# Side-chain swaps in a nanobody against a YlxR family protein

Target, a YlxR family protein from Eubacteriales: MPKKIPVRQCVACRQQKEKPQLARITRTPQGDIVYDPKGKAPGRGAYLCKSVSCLEKAIKSRALARALDCQIPDEVYDTLRQQLMEEGAQDGE

Starting nanobody (VHH): QVQLVESGGGLVQAGGSLRLSCAASGRTSRIFALGWFRQAPGKEREFVAAIRRITGRTYYADSVKGRFTISRDNAKNTVYLQMNSLKPEDTAVYYCAASTYYSKNYYSASTYNYWGQGTQVTVSS

In silico complex, binder last:
């Protein structure tokens, strides 16, 4: 019997969604930051809808920095933006 | 998934120059840094140089500063290592590496999670 799919809250829009609908950003115990959509990296995770709209909200509100308890460099936000735009293009028809 | 393919290795006389290339493909937008490591027979793999994909910030091992230059062409998803004033001590297999982690330490091989197959550089005296 498959386990109930866990839900998490998007740090930007505050909606609860099943984990596969969310992107995970992880801060490792070493302090490194990684886009971790499969949730495989160790450490503290924050979840965001797979949409550029939610990313831009999170940047404005600093929601990712609060959730990960660290500053988030612009380089990380730029990389996340590129990643989400690519995933949207791949999901498009 | 990121794939790295090195090219440009070969045999060169001491004092000469060589340019290595590393073409990245796959999910290259996840990369924060690309770099070069080298390994001589019987020695541990050592850091040579790295460059941040977005900012272009560079890092060099002390043993190559002033002689080697790392650069990038983001349109081609390619990084280059220009090696000048080559010495027999530079003889090694050179590996391209990529990191999808934003880190404060790009000198350590453990920061890099994707590796190329290596290209041999041999510097004769």
């Amino acid at each position: 019997m498959p386990k109930k799919i866990p839900v998490r809250q998007c740090v930007a829009c505050r909606q609860q969604k099943e984990k596969p609908q969310l992107a995970r950003i992880t801060r490792t115990p070493q302090g490194d930051i990684v886009y971790d959509p499969k949730g495989k990296a160790p450490g503290r995770g924050a979840y965001l809808c797979k949409s550029v709209s939610c990313l831009e909200k999170a940047i404005k509100s600093r929601a990712l920095a609060r959730a990960l308890d660290c500053q988030i460099p612009d380089e990380v936000y730029d990389t996340l933006r590129q990643q989400l735009m690519e995933e949207g293009a791949q999901d498009g028809e | 998934q990121v794939q790295l393919v090195e090219s440009g290795g070969g045999l060169v006389q001491a004092g000469g120059s060589l340019r290595l290339s590393c073409a990245a493909s796959g999910r290259t937008s996840r990369i924060f840094a690309l770099g070069w490591f080298r390994q001589a027979p019987g020695k541990e793999r050592e850091f040579v140089a790295a460059i941040r994909r977005i900012t272009g910030r560079t890092y060099y091992a002390d043993s190559v500063k002033g002689r080697f230059t790392i650069s990038r062409d983001n349109a081609k998803n390619t990084v280059y290592l220009q090696m000048n004033s080559l010495k027999p001590e530079d003889t090694a297999v050179y590996y391209c590496a990529a990191s999808t982690y934003y880190s404060k330490n790009y000198y350590s091989a453990s920061t890099y999670n994707y590796w190329g197959q290596g290209t041999q550089v041999t510097v004769s005296s």

Residues were numbered sequentially along each chain, without an antibody scheme. The nanobody's three binding loops, CDR1 to CDR3, met a target strand carrying Asp32, Ile33, Val34 and Tyr35, and a helix running from Glu75 past Gln82 and Gln83 to Glu86 and Glu87.

All structures and outcomes here came from computational prediction, and nothing was measured at the bench. Each variant was built on the working design, the best so far, and replaced it only by outperforming it. Swapped residues always belong to the binder.

## 1. Positions 32 and 54

The first variant changed phenylalanine 32 to tyrosine in CDR1 and isoleucine 54 to leucine in CDR2. Phe32 had rested on the target's Glu75, Val76 and Thr79, and Ile54 on Glu75. The pair was predicted to strengthen binding and became the working design. Tyr32 kept the same partners, while Leu54 reached Asp78, Thr79 and Gln82. The binder's Ser29 and Arg30 lost hydrogen bonds to target Gln83. Broader packing along the helix may have outweighed that loss, though neither swap was isolated.

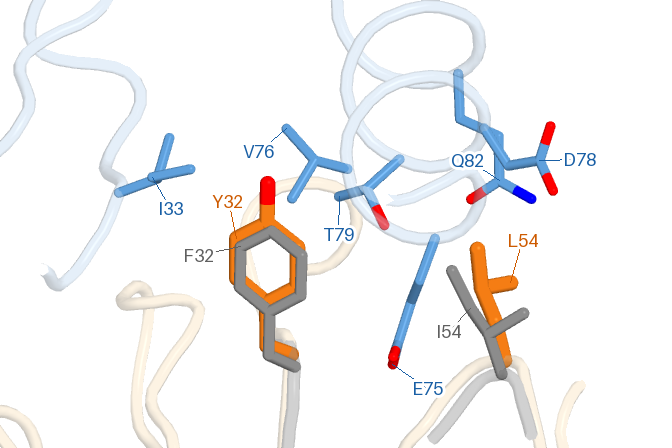
Phenylalanine 32 to tyrosine and isoleucine 54 to leucine near target Glu75, Thr79 and Gln82, with old side chains gray, new ones orange and target residues blue. These views use one predicted model apiece and draw its polar contacts as dashes; the description keeps to bonds found in a majority of the models.

## 2. Positions 55 and 101

Threonine 55 to alanine, in CDR2, was paired with tyrosine 101 to asparagine, in CDR3. The threonine had touched target Glu75, and the tyrosine had covered Thr28, Asp32 and Val34. Computed binding went down sharply. Ala55 only grazed Glu75, and Asn101 no longer reached Thr28. Both side chains had shrunk, so lost packing was a plausible cause.

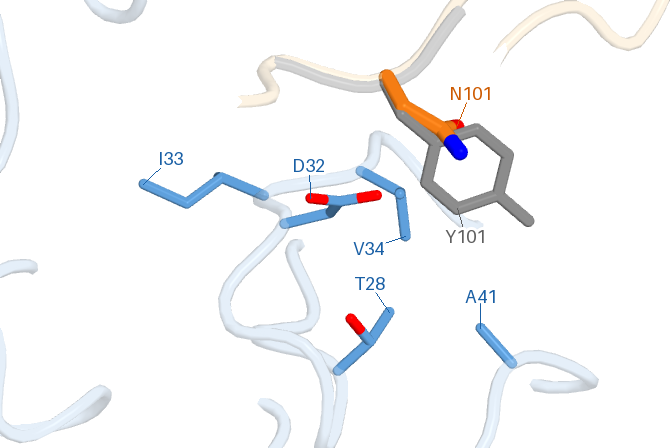
Tyrosine 101 to asparagine beside target Thr28, Asp32 and Val34.

## 3. Positions 32 and 54

Next came tyrosine 32 to threonine and leucine 54 to arginine, at two positions lying against the target helix between Glu75 and Gln82. The variant came out far behind in the prediction, with no reliable binding pose. Losing the ring, or placing a long charged chain where leucine had packed, could have been responsible.

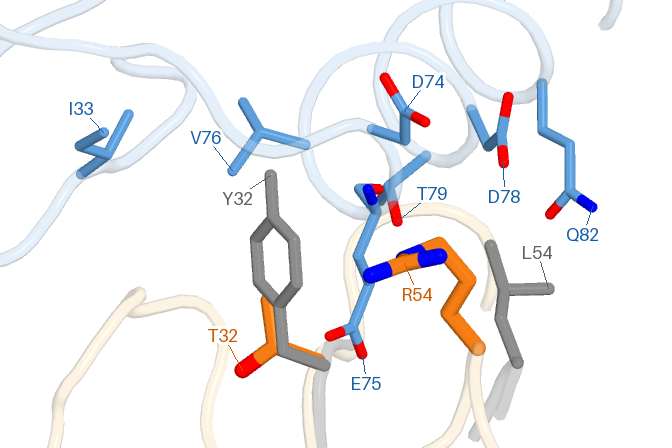
Tyrosine 32 to threonine and leucine 54 to arginine, overlaid on the earlier pose near target Glu75, Val76, Asp78 and Thr79.

## 4. Positions 54 and 101

This variant took leucine 54 to proline and tyrosine 101 to phenylalanine. Leu54 had contacted target Asp78, Thr79 and Gln82, and Tyr101 had lain over Thr28, Asp32 and Val34. The modelled interface deteriorated badly, and the placement became uncertain. Proline restricts the backbone and may have distorted CDR2, but the missing tyrosine hydroxyl could also have mattered.

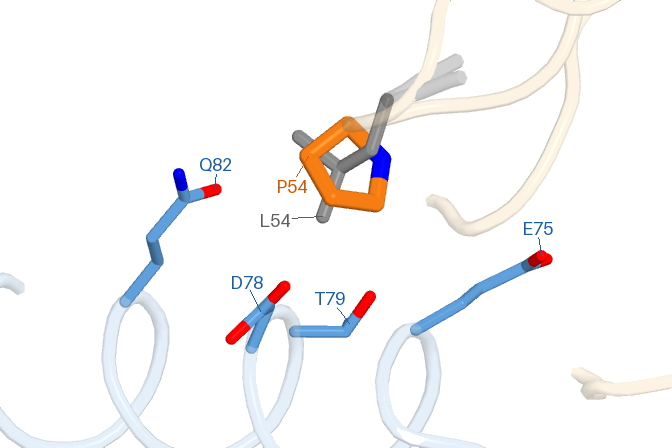
Leucine 54 to proline near target Asp78, Thr79 and Gln82.

## 5. Position 102

A single CDR3 swap changed tyrosine 102 to tryptophan. The tyrosine had made a backbone-to-backbone hydrogen bond with target Ile33 and leaned on Pro73, Glu75 and Val76. The swap was predicted to stabilize the complex and was carried forward. Trp102 retained those contacts, packed against Ile33 too, and hydrogen-bonded to Glu75. Its larger ring probably filled the nonpolar space between strand and helix better, while offering an NH to the nearby acid.

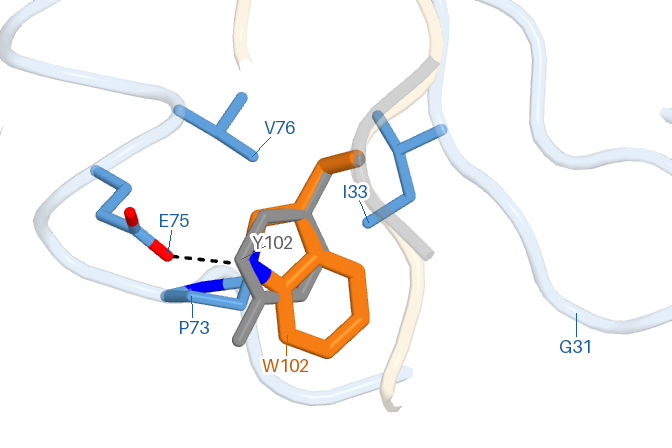
Tyrosine 102 to tryptophan among target Ile33, Pro73, Glu75 and Val76.

## 6. Positions 55 and 101

Threonine 55 to asparagine came with tyrosine 101 to glycine. The old residues had touched target Glu75 and the Thr28, Asp32 and Val34 patch, respectively. Predicted binding weakened greatly, and no dependable pose emerged. Glycine removes the whole ring and loosens the backbone, a likely cost, though Asn55 may have contributed.

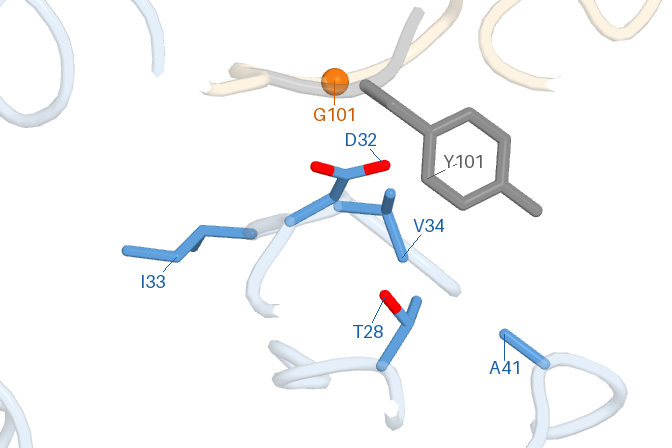
Tyrosine 101 to glycine beside target Thr28, Asp32 and Val34.

## 7. Position 27

In CDR1, arginine 27 to histidine replaced a residue that had formed a salt bridge with target Glu87. Computed binding was essentially unchanged, so Arg27 stayed. His27 merely brushed Glu93. The salt bridge apparently added little, as is common for charge pairs exposed to water.

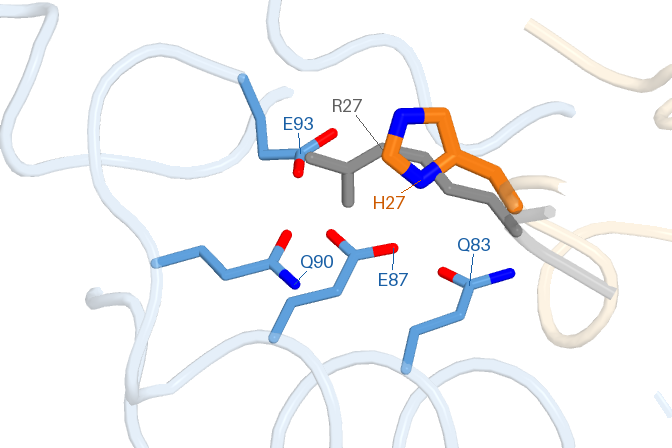
Arginine 27 to histidine near target Glu87 and Glu93.

## 8. Positions 102 and 103

Two CDR3 neighbours changed together, tryptophan 102 to isoleucine and serine 103 to asparagine. Trp102 had spanned target Ile33, Pro73, Glu75 and Val76, and Ser103 had hydrogen-bonded to Asp32. The pair was predicted to destabilize the complex severely, leaving no trustworthy pose. Isoleucine lacks the ring's reach and its NH, but this variant could not apportion the loss.

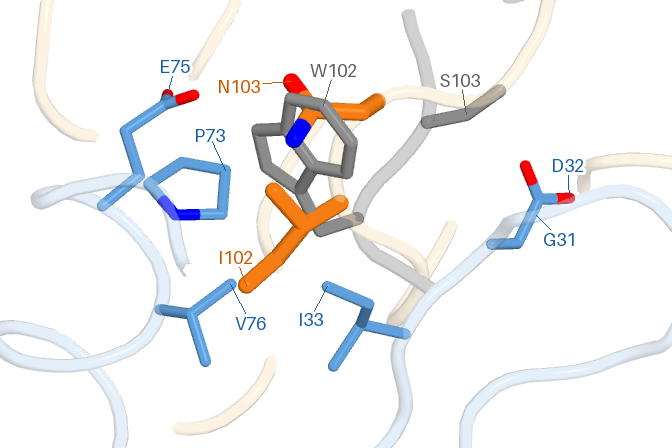
Tryptophan 102 to isoleucine and serine 103 to asparagine, overlaid on the earlier pose near target Asp32, Ile33 and Glu75.

## 9. Positions 29 and 100

Serine 29 to valine, in CDR1, accompanied threonine 100 to serine, in CDR3. Ser29 had touched target Gln82 and hydrogen-bonded to Gln83 and Glu86, whereas Thr100 only skimmed Ile33 and Val34. The variant fell far behind in the prediction and could not be placed with confidence. Valine's side chain cannot hydrogen-bond, which may have suited this polar stretch poorly. The effect of Ser100 was not separable.

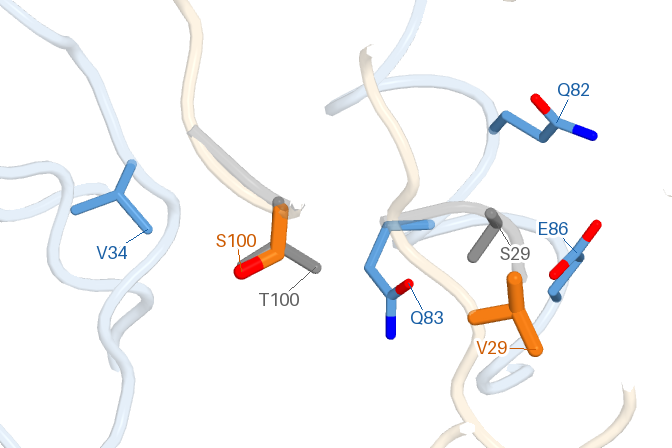
Serine 29 to valine and threonine 100 to serine, overlaid on the earlier pose near target Val34, Gln83 and Glu86.

## 10. Positions 53 and 55

The CDR2 swaps here were arginine 53 to tyrosine and threonine 55 to lysine. Arg53 had hydrogen-bonded to target Gln82, and Thr55 had sat against Glu75. Computed binding went down. Tyr53 found no stable partner, and Lys55 touched Glu75 without forming a salt bridge. The binder's Leu54 also lost contact with target Asp78. The loop seemed to have given up contacts for nothing in return.

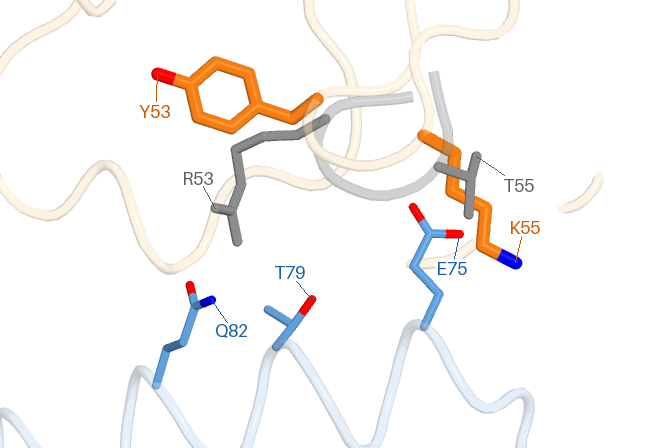
Arginine 53 to tyrosine and threonine 55 to lysine near target Glu75, Thr79 and Gln82.

## 11. Positions 30 and 102

Arginine 30 to phenylalanine, in CDR1, was combined with tryptophan 102 to serine. Arg30 had packed against target Tyr35 and Gln83 and formed a salt bridge with Glu87, while Trp102 linked strand and helix. The modelled interface deteriorated. Phe30 kept the packing but not the salt bridge. Ser102 still held Ile33, backbone bond included, but lost Pro73, Glu75 and Val76. Either loss could have explained the drop.

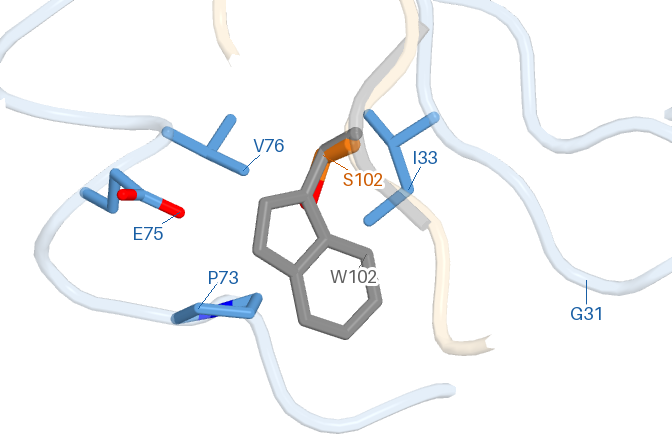
Tryptophan 102 to serine among target Ile33, Pro73, Glu75 and Val76.

## 12. Position 32

Tyrosine 32 to isoleucine altered only the residue resting on target Glu75, Val76 and Thr79. It was predicted to weaken binding greatly. Ile32 made just glancing contact with Thr79 and Gln83, the nanobody shifted, and its Ser29 lost the hydrogen bond to target Glu86. A flat ring seemed to seat CDR1 on the helix in a way that a branched aliphatic chain could not.

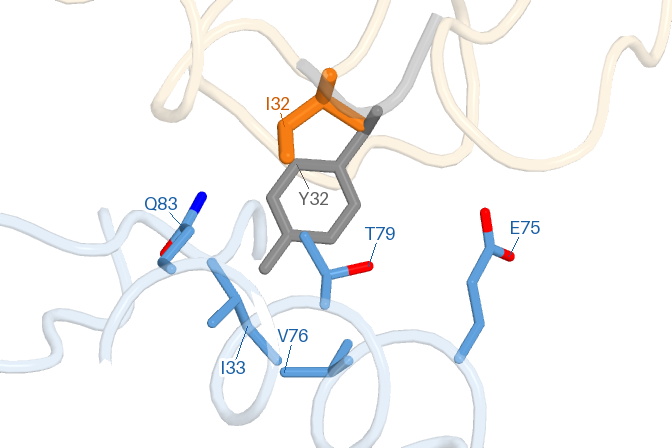
Tyrosine 32 to isoleucine near target Glu75, Val76, Thr79 and Gln83.

## 13. Position 52

In CDR2, arginine 52 to tyrosine replaced a residue that both packed against target Glu75 and formed a salt bridge with it. Computed binding dropped steeply. Tyr52 preserved the packing but not the charge pair, suggesting that this salt bridge mattered much more than the one from Arg27.

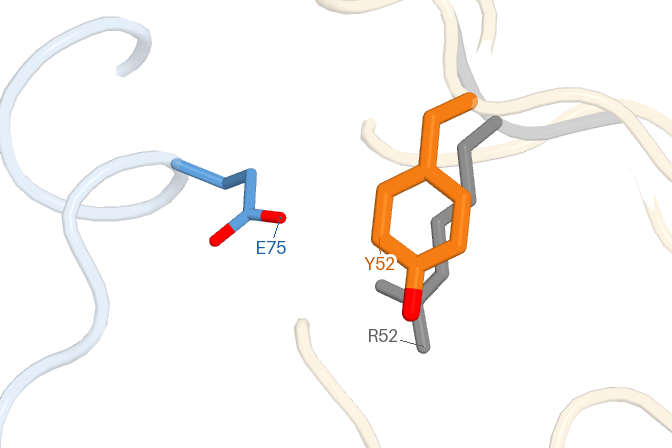
Arginine 52 to tyrosine beside target Glu75.

## 14. Positions 30 and 102

This variant joined arginine 30 to tyrosine with tryptophan 102 to glutamate. Arg30 had engaged target Tyr35, Gln83 and Glu87, and Trp102 had engaged Ile33, Pro73, Glu75 and Val76. A large destabilization of the complex was predicted, with no credible pose. The swaps removed a positive charge and added a negative one opposite an acidic surface, so repulsion may have compounded the loss of tryptophan packing.

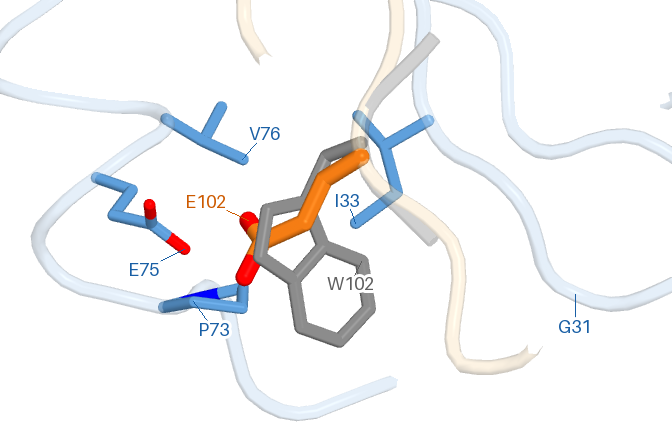
Tryptophan 102 to glutamate, overlaid on the earlier pose near target Ile33, Pro73, Glu75 and Val76.

## 15. Positions 29 and 111

Serine 29 to histidine was paired with threonine 111 to isoleucine, in CDR3. Ser29 had contacted target Gln82, Gln83 and Glu86, while Thr111 had no consistent partner. The variant came out ahead in the prediction and became the working design. His29 packed along Gln82, Gln83, Glu86 and Glu87 and hydrogen-bonded to Glu87, and Ile111 reached target Asp32. Histidine offers both a flat face and polar nitrogens, which plausibly suited the helix, but either swap could have supplied the gain.

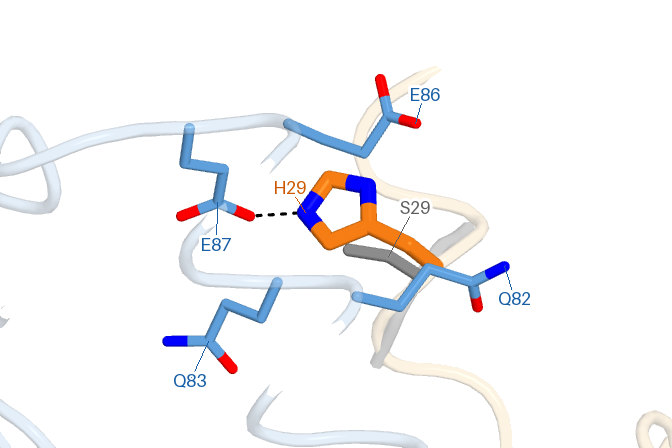
Serine 29 to histidine along target Gln82, Gln83, Glu86 and Glu87.

## 16. Position 103

Serine 103 to asparagine was now tried alone, at the residue hydrogen-bonded to target Asp32. The modelled interface deteriorated markedly. Asn103 still made that bond, and contacts elsewhere changed only modestly, so they did not explain the result. This swap may also have accounted for much of the loss in variant 8.

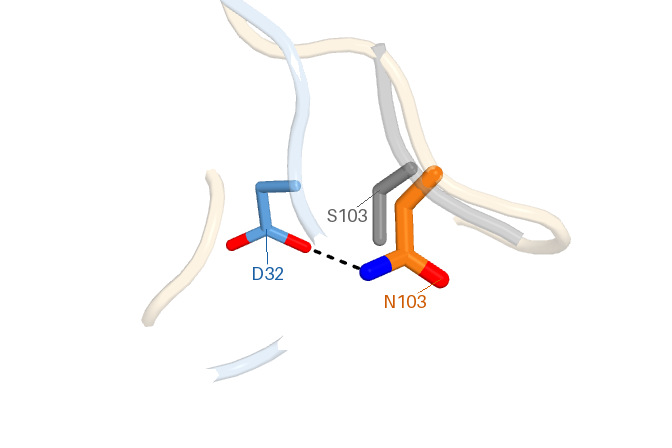
Serine 103 to asparagine beside target Asp32.

## 17. Positions 100 and 104

Threonine 100 to alanine and lysine 104 to alanine trimmed two CDR3 residues. Thr100 had lightly touched target Ile33 and Val34, and Lys104 had grazed Asp32. The pair was predicted to weaken binding. The alanines kept the same faint contacts, leaving the cause unclear. Loop support or the charge near Asp32 may have been involved.

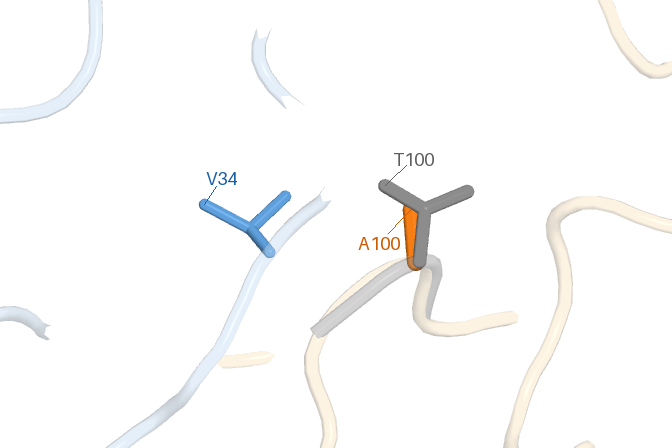
Threonine 100 to alanine near target Val34.

## 18. Positions 29 and 53

Histidine 29 to arginine came with arginine 53 to serine. His29 had lain along target Gln82, Gln83, Glu86 and Glu87, and Arg53 had hydrogen-bonded to Gln82. Computed binding went down a long way. Arg29 formed a salt bridge with Glu86 but lost the other three partners, and Ser53 made no lasting contact. The binder's Thr55 and Ile111 also came off the target. One new charge pair apparently could not offset these losses.

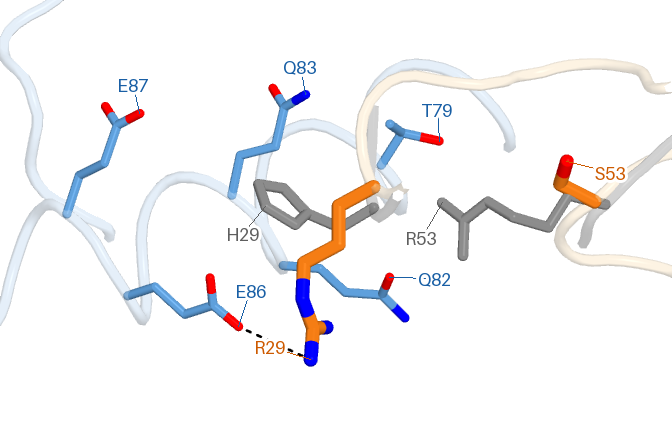
Histidine 29 to arginine and arginine 53 to serine near target Gln82, Gln83, Glu86 and Glu87.

## The final design

Variant 15 was the best overall: QVQLVESGGGLVQAGGSLRLSCAASGRTHRIYALGWFRQAPGKEREFVAAIRRLTGRTYYADSVKGRFTISRDNAKNTVYLQMNSLKPEDTAVYYCAASTYWSKNYYSASIYNYWGQGTQVTVSS

It carried His29, Tyr32, Leu54, Trp102 and Ile111 from variants 1, 5 and 15. It came out far ahead of the start in the prediction, with a confidently modelled interface.

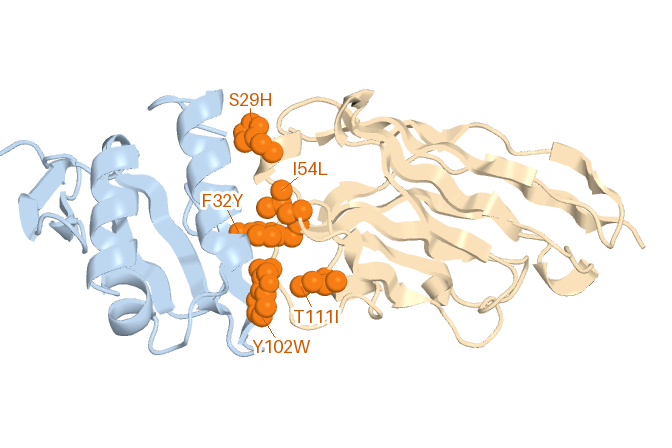
The final complex, with the target pale blue, the binder pale orange and side chains that differ from the start as orange spheres.

## What the predictions favored

The predictions favored aromatic rings at two binder positions: tryptophan at 102, between target Ile33 and the Pro73, Glu75 and Val76 patch, and a ring at 32 against Glu75, Val76 and Thr79. They also favored Arg52 paired with target Glu75 and the small Ser103 bonded to Asp32. Single swaps supported all four choices.

Paired swaps gave weaker support for binder Tyr101 over target Thr28, Asp32 and Val34, and for His29, Arg30, Arg53, Leu54 and Thr55 along the helix. Ile111 beside target Asp32 was likewise never tested alone, while position 27 tolerated histidine.

The predictions argued against shrinking the aromatic residues, replacing Ser103 with asparagine, or removing the charge at 52. Less certainly, they disfavored proline at 54, an acid at 102, and trimming Thr100 and Lys104 despite their faint contacts.